# Side-chain replacements in a minibinder against a Micromonospora peptidoglycan binding-like domain

## The starting design

The starting design was a 73-residue minibinder that laid two helices against a peptidoglycan binding-like domain-containing protein from Micromonospora. All structures and binding changes described here were computed, and none was observed experimentally.

Target sequence: MRFGIALALSASMLFAGTPAVASPISVNALSTCNNWRSYNGADVPSYGTNVSCVLRRGNTGKGVFQLQVTMNVCYDYVLAIQGVYPLTADSQFGPSTEKAFRAVQRAVGVTDDGVYGPTTREAMLHQGSNGTGCKWV

Starting binder sequence: SREEILLMYESVQEIHRLLQKERRERRAAAAASGSSASSSSSEDARFERVFRRFRAFLHPFLKFLASLLLASQ

Computed backbone of the complex, before any changes:
Amino acid sequence: MRFGIALALSASMLFAGTPAVASPISVNALSTCNNWRSYNGADVPSYGTNVSCVLRRGNTGKGVFQLQVTMNVCYDYVLAIQGVYPLTADSQFGPSTEKAFRAVQRAVGVTDDGVYGPTTREAMLHQGSNGTGCKWV
Amino acid sequence: SREEILLMYESVQEIHRLLQKERRERRAAAAASGSSASSSSSEDARFERVFRRFRAFLHPFLKFLASLLLASQ
């Protein structure tokens, strides 16, 4: 039941009535990015074709590689200011990659929780698929 | 001065952060309303155009300011 919608004035009742309503999808429910794909003109970490995926400390693979490359290409100045440029693009989300990524999160104005997910994806530039430039996705 | 460059760098990032928050709020509101309303969609389209123009300026400007900061160490 959309209690606030019935009044057309308040959405707060949706939260009060939520024992039967699933919460919005959180980053904890998303798959780990295991690949990358072209998306809106940029190379973006993906789970298959789905760009709604996560990367964090301990993850490995092509998704991590693409995130590392993107940070080196599009956020070289952020990494340089933090003393972590160039980042080794070794496909491993280790301590150095986490430090670099948290710095990028701070620079783009999102919570620096060390987790790449949809919110951070929308806030940061990604390497352009044409091999040049950096693009918002 | 270095202090003025730092202030500008941080201020532009804060403006971007506020615009991203506004963008997310508009997208959330559109999803809740079904997004088929033409007038709401039209206002959101204008916001997206302004936001894209700001972002096109943002990255090269921040990169330039950062280069000045690194040079001044």

On binder helix 1, Y9 rested against target Y77, while Q13, R17 and Q20 followed target residues A107 to G109, where a helix runs into a loop. Binder R27 formed a salt bridge with target E122. On helix 2, R55 and L58 met target W136, and H59, L62, K63 and A66 surrounded target Y77. Binder K63 also paired with target D76, and L70 covered target A80 and I81.

## R17Y

R17Y appeared highly beneficial to predicted binding and was carried forward. On helix 1, the arginine had touched only target G109, whereas the tyrosine also reached V110. Glycine leaves the backbone exposed, and a flat ring may cover such a loop better than a flexible, charged chain. Binder H16 also gained a hydrogen bond to the backbone of target A107.

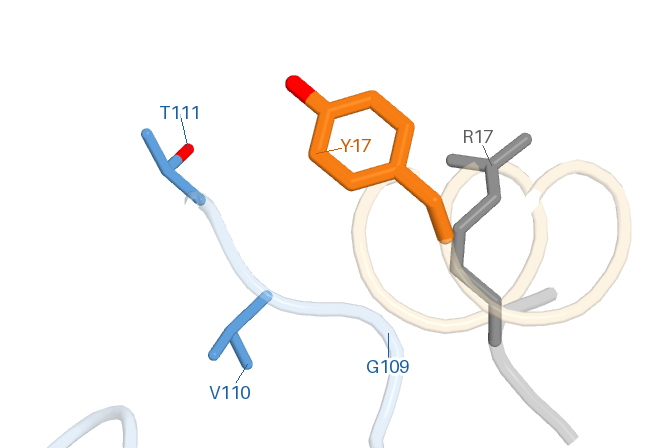
R17Y beside target G109, V110 and T111, with the old side chain gray, the new one orange and target residues blue. The close-ups each come from a single predicted structure, whose polar contacts are dashed; the text goes by what most predictions agree on, which may be fewer bonds.

## Q13E/V50E

The Q13E/V50E change helped binding in the model, and both replacements were kept. Binder Q13 had contacted target R106 and hydrogen-bonded to the A107 backbone, while E13 retained only the R106 contact. A negative charge plausibly suits that arginine, although no salt bridge was seen. Position 50, on helix 2, stayed clear of the target, but its contribution could not be separated.

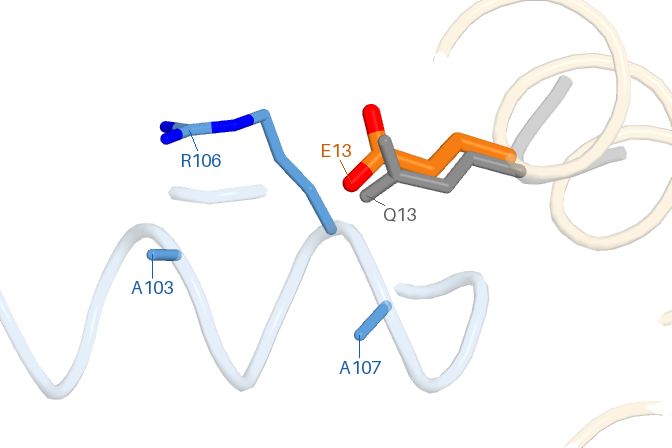
Q13E with target A103, R106 and A107.

## L70M

With L70M, predicted binding came out about equal to that of the best design so far, and leucine stayed. Near the end of helix 2, both side chains lay against target A80 and I81, suggesting that either could cover this nonpolar patch.

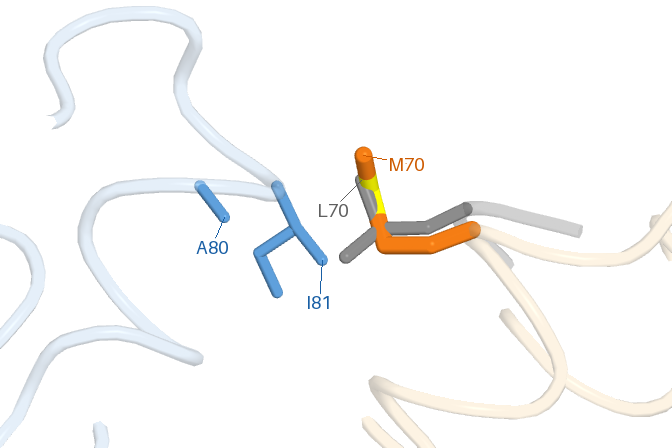
L70M with target A80 and I81.

## R27H

Under R27H, recognition of the target was expected to continue essentially unaltered, and the replacement was not kept. The shorter histidine lost the salt bridge from helix 1 to target E122. Binder R55 formed one with E122 instead, which may have compensated.

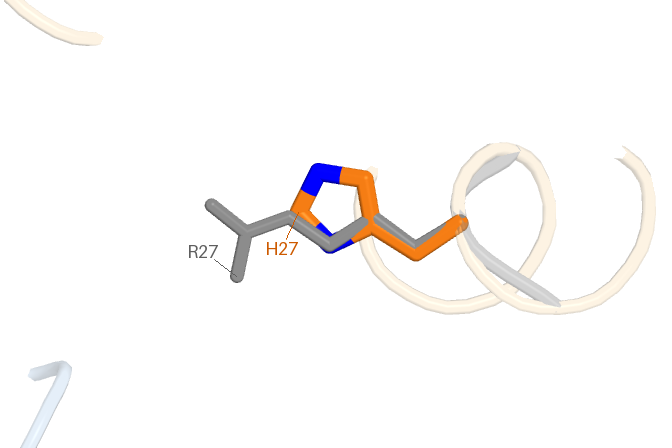
R27H, with the old binder laid onto the new pose and no target residue close enough to draw.

## E13I

E13I appeared severely detrimental to predicted binding and was discarded. Isoleucine contacted target A107 in place of R106, and the binder shifted, costing H16 its hydrogen bond to the A107 backbone and Y9 its contact with target I81. Position 13 thus seemed to need a polar side chain toward R106, or to tolerate a branched, nonpolar one poorly.

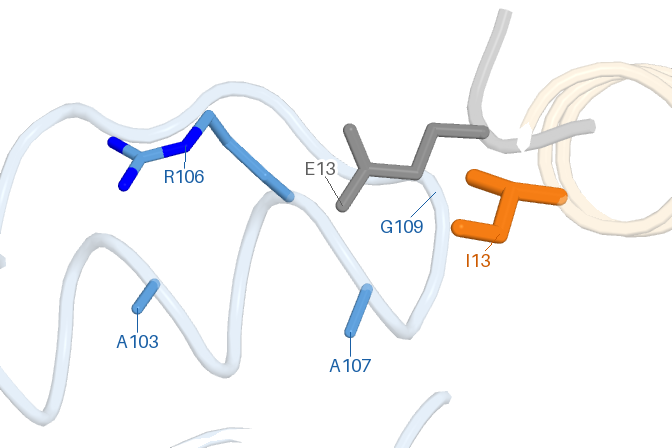
E13I with target A103, R106, A107 and G109.

## Y17V/A66Q

The Y17V/A66Q change hurt predicted binding badly and was rejected. Binder Y17 had covered target G109 and V110, and A66 had sat against target Y77, but the variant could not be placed reliably. Valine may have been too short for the loop, or glutamine too large beside Y77.

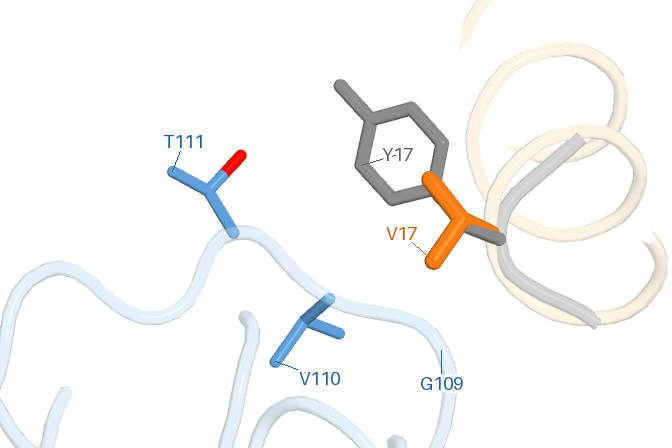
Y17V laid onto the earlier design's pose, with target G109, V110 and T111.

## L58D

With L58D, predicted binding came out far weaker than for the best design so far, and leucine was retained. No dependable pose emerged. By this stage L58 only grazed target A107, so lost contact hardly explained the result. A charge in a partly buried position may have disturbed the interface or the packing of helix 2.

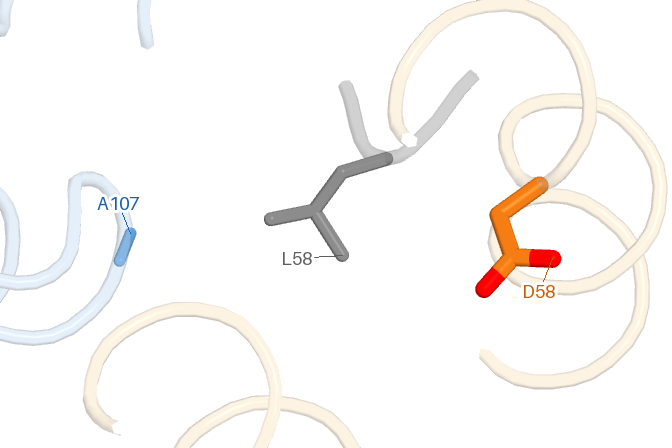
L58D laid onto the earlier design's pose, with target A107.

## E13Q/R55A/K63H

Recognition of the target was expected to deteriorate sharply with E13Q/R55A/K63H, and the variant was dropped. Binder positions 13 and 55 still touched target R106 and W136, respectively. H63 added contacts with target Y75 and V78 and a hydrogen bond to D76. However, the binder moved, and its H59 lost both its hydrogen bond and its packing with target Y77. That loss may have outweighed the gains, though no single replacement could be blamed.

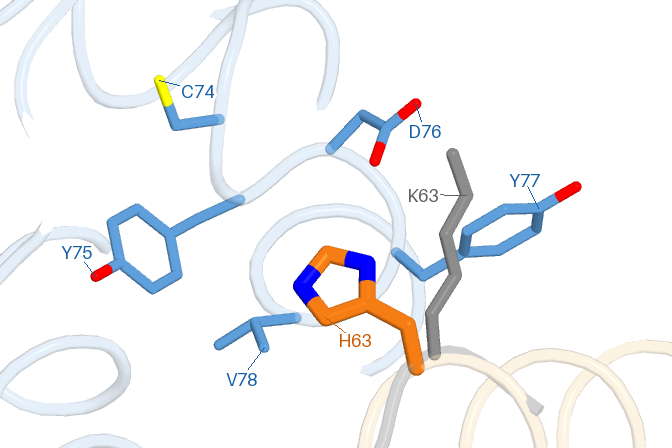
K63H with target C74 through V78, the old binder laid onto the new pose.

## R24Q/P60D/K63R

R24Q/P60D/K63R appeared beneficial to predicted binding, and all three replacements were carried forward. Binder K63 had by then only leaned on target Y77, whereas R63 also formed a salt bridge with D76. Q24 gave up the arginine's marginal target contacts. Position 60 made no lasting contact, but removing a proline may have steadied helix 2, where A56 now reached target W136. The credit could not be divided among the replacements.

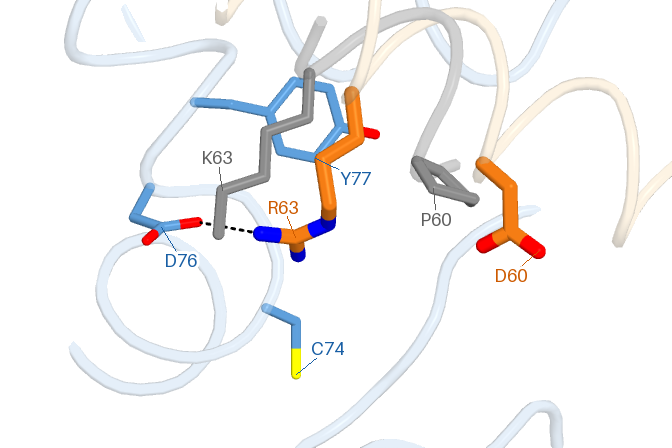
K63R and P60D with target C74, D76 and Y77.

## A32W/L70I

The A32W/L70I change greatly hurt binding in the model and was not kept. Binder A32, on helix 1, had been off the interface and L70 had covered target A80 and I81, while the variant's position was too uncertain to assign contacts. Isoleucine branches close to the backbone and may have fitted worse than leucine or methionine, but the bulky tryptophan could equally have been responsible.

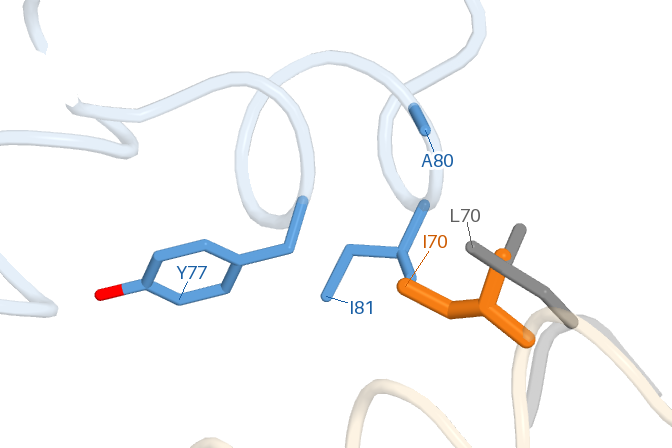
L70I laid onto the earlier design's pose, with target Y77, A80 and I81.

## Y17R/R27K/R52K

With Y17R/R27K/R52K, predicted binding came out about level with the best design so far, which stood unchanged. Binder R17 kept target G109 but lost V110, K27 preserved the salt bridge to E122, and position 52 remained off the interface. The contacts did not explain why giving up the tyrosine now cost so little. The accompanying or intervening replacements may have compensated.

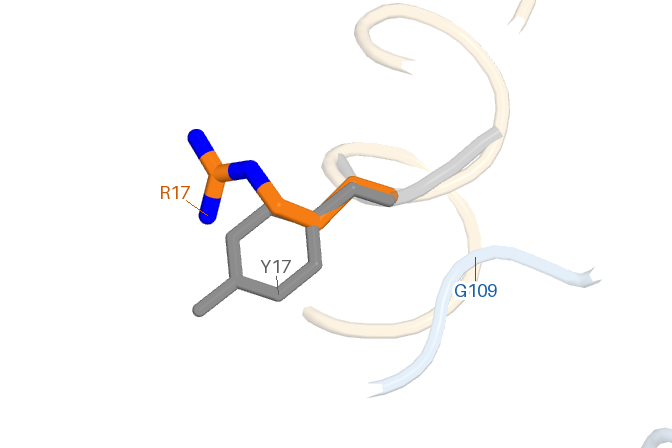
Y17R with target G109, the old binder laid onto the new pose.

## H16W/R27K

Recognition of the target was expected to deteriorate with H16W/R27K, and the pair was set aside. Binder H16 had hydrogen-bonded to the backbone of target A107 and V108. Tryptophan kept only the bond to A107, and neighbouring binder Y17 lost contact with target G109. K27 again paired with E122, making the larger ring at 16 the likelier cause.

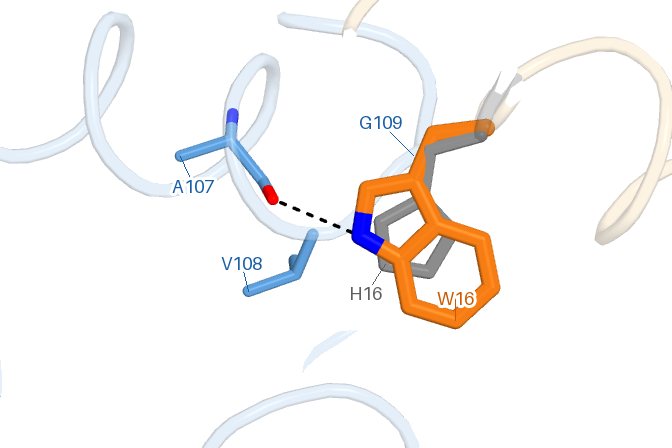
H16W with target A107, V108 and G109, the old binder laid onto the new pose.

## H16F/A56S/L62Y

H16F/A56S/L62Y appeared detrimental to predicted binding and was discarded. Phenylalanine still lay against target V108 and G109, but its ring could not hydrogen-bond to the backbone. Binder S56 lost target W136, while Y62 added Y77 to its A107 contact. The binder shifted, and its R23 and R55 lost their polar links to target E122. The result was consistent with a preference for histidine at 16, without isolating it.

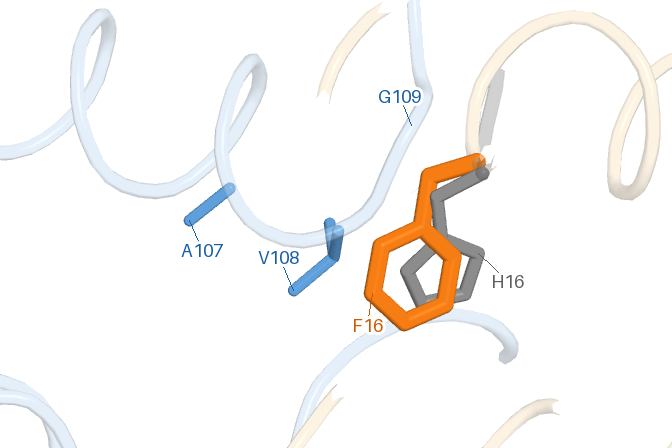
H16F with target A107, V108 and G109, the old binder laid onto the new pose.

## Y9E/E13M/A32S

The Y9E/E13M/A32S change severely hurt predicted binding and was rejected. Binder Y9 had rested against target I81, which glutamate scarcely reached. M13 touched target R106 and A107 but offered no charge, and position 32 stayed off the interface. Poorer nonpolar coverage at 9 and lost polarity at 13 were both plausible causes.

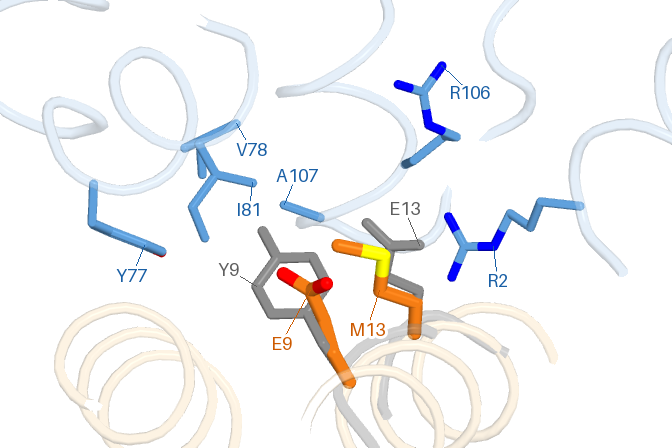
E13M and Y9E with target R2, Y77, V78, I81, R106 and A107.

## F54Q

With F54Q, predicted binding came out much the same as for the best design so far, and phenylalanine stayed. Neither side chain at this helix 2 position held a contact with the target. The salt bridge from binder R63 to target D76 disappeared, suggesting that it was not essential.

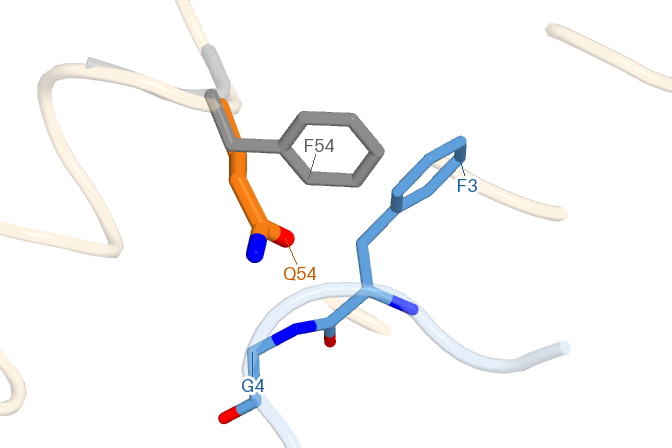
F54Q with target F3 and G4, the old binder laid onto the new pose.

## L70M

When L70M was made in this later background, recognition was expected to remain unaltered, and leucine was retained. Methionine again matched its contacts with target A80 and I81, apparently adding nothing useful.

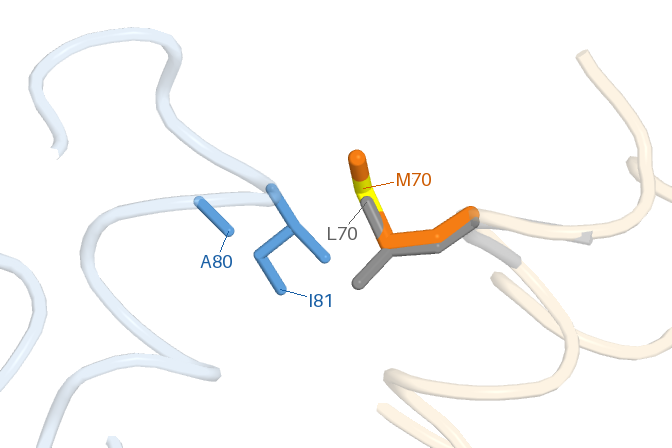
L70M with target A80 and I81, the old binder laid onto the new pose.

## The resulting design

The best design overall carried Q13E/R17Y/R24Q/V50E/P60D/K63R. It was predicted to bind far better than the starting design, and its interface was modelled with confidence.

Final binder sequence: SREEILLMYESVEEIHYLLQKERQERRAAAAASGSSASSSSSEDARFEREFRRFRAFLHDFLRFLASLLLASQ

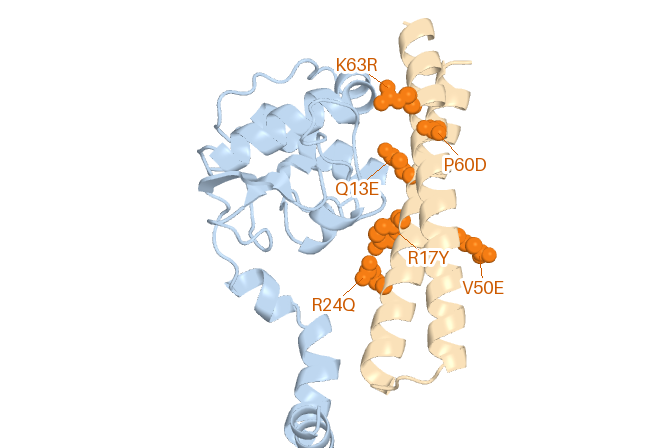
The final complex, with the target pale blue, the binder pale orange and side chains that differ from the start as orange spheres.

## What the target wants from a binder

Along helix 1, the predictions favored glutamate at 13 facing target R106, and H16 and Q20 hydrogen-bonding to the backbone around target A107 and V108. Tyrosine at 17 suited target G109 and V110, although arginine served in a later combination. Binder R23 and R27 paired with target E122, but the charge at 27 was dispensable.

Along helix 2, the favored arrangement set H59, R63 and a small A66 around target Y77, with R55 and A56 against target W136. The nonpolar patch at target A80 and I81 was covered by binder Y9, L69 and either leucine or methionine at 70.

The clearest replacements to avoid were isoleucine at 13 and aspartate at 58, each predicted to weaken binding greatly on its own. Larger aromatic rings at 16, valine at 17, glutamate at 9, glutamine at 66 and isoleucine at 70 were suspect only as parts of combinations. Overall, the predictions favored preserving the hydrogen bonds to the target backbone and Y77 over adding contacts that came with a shift of the binder.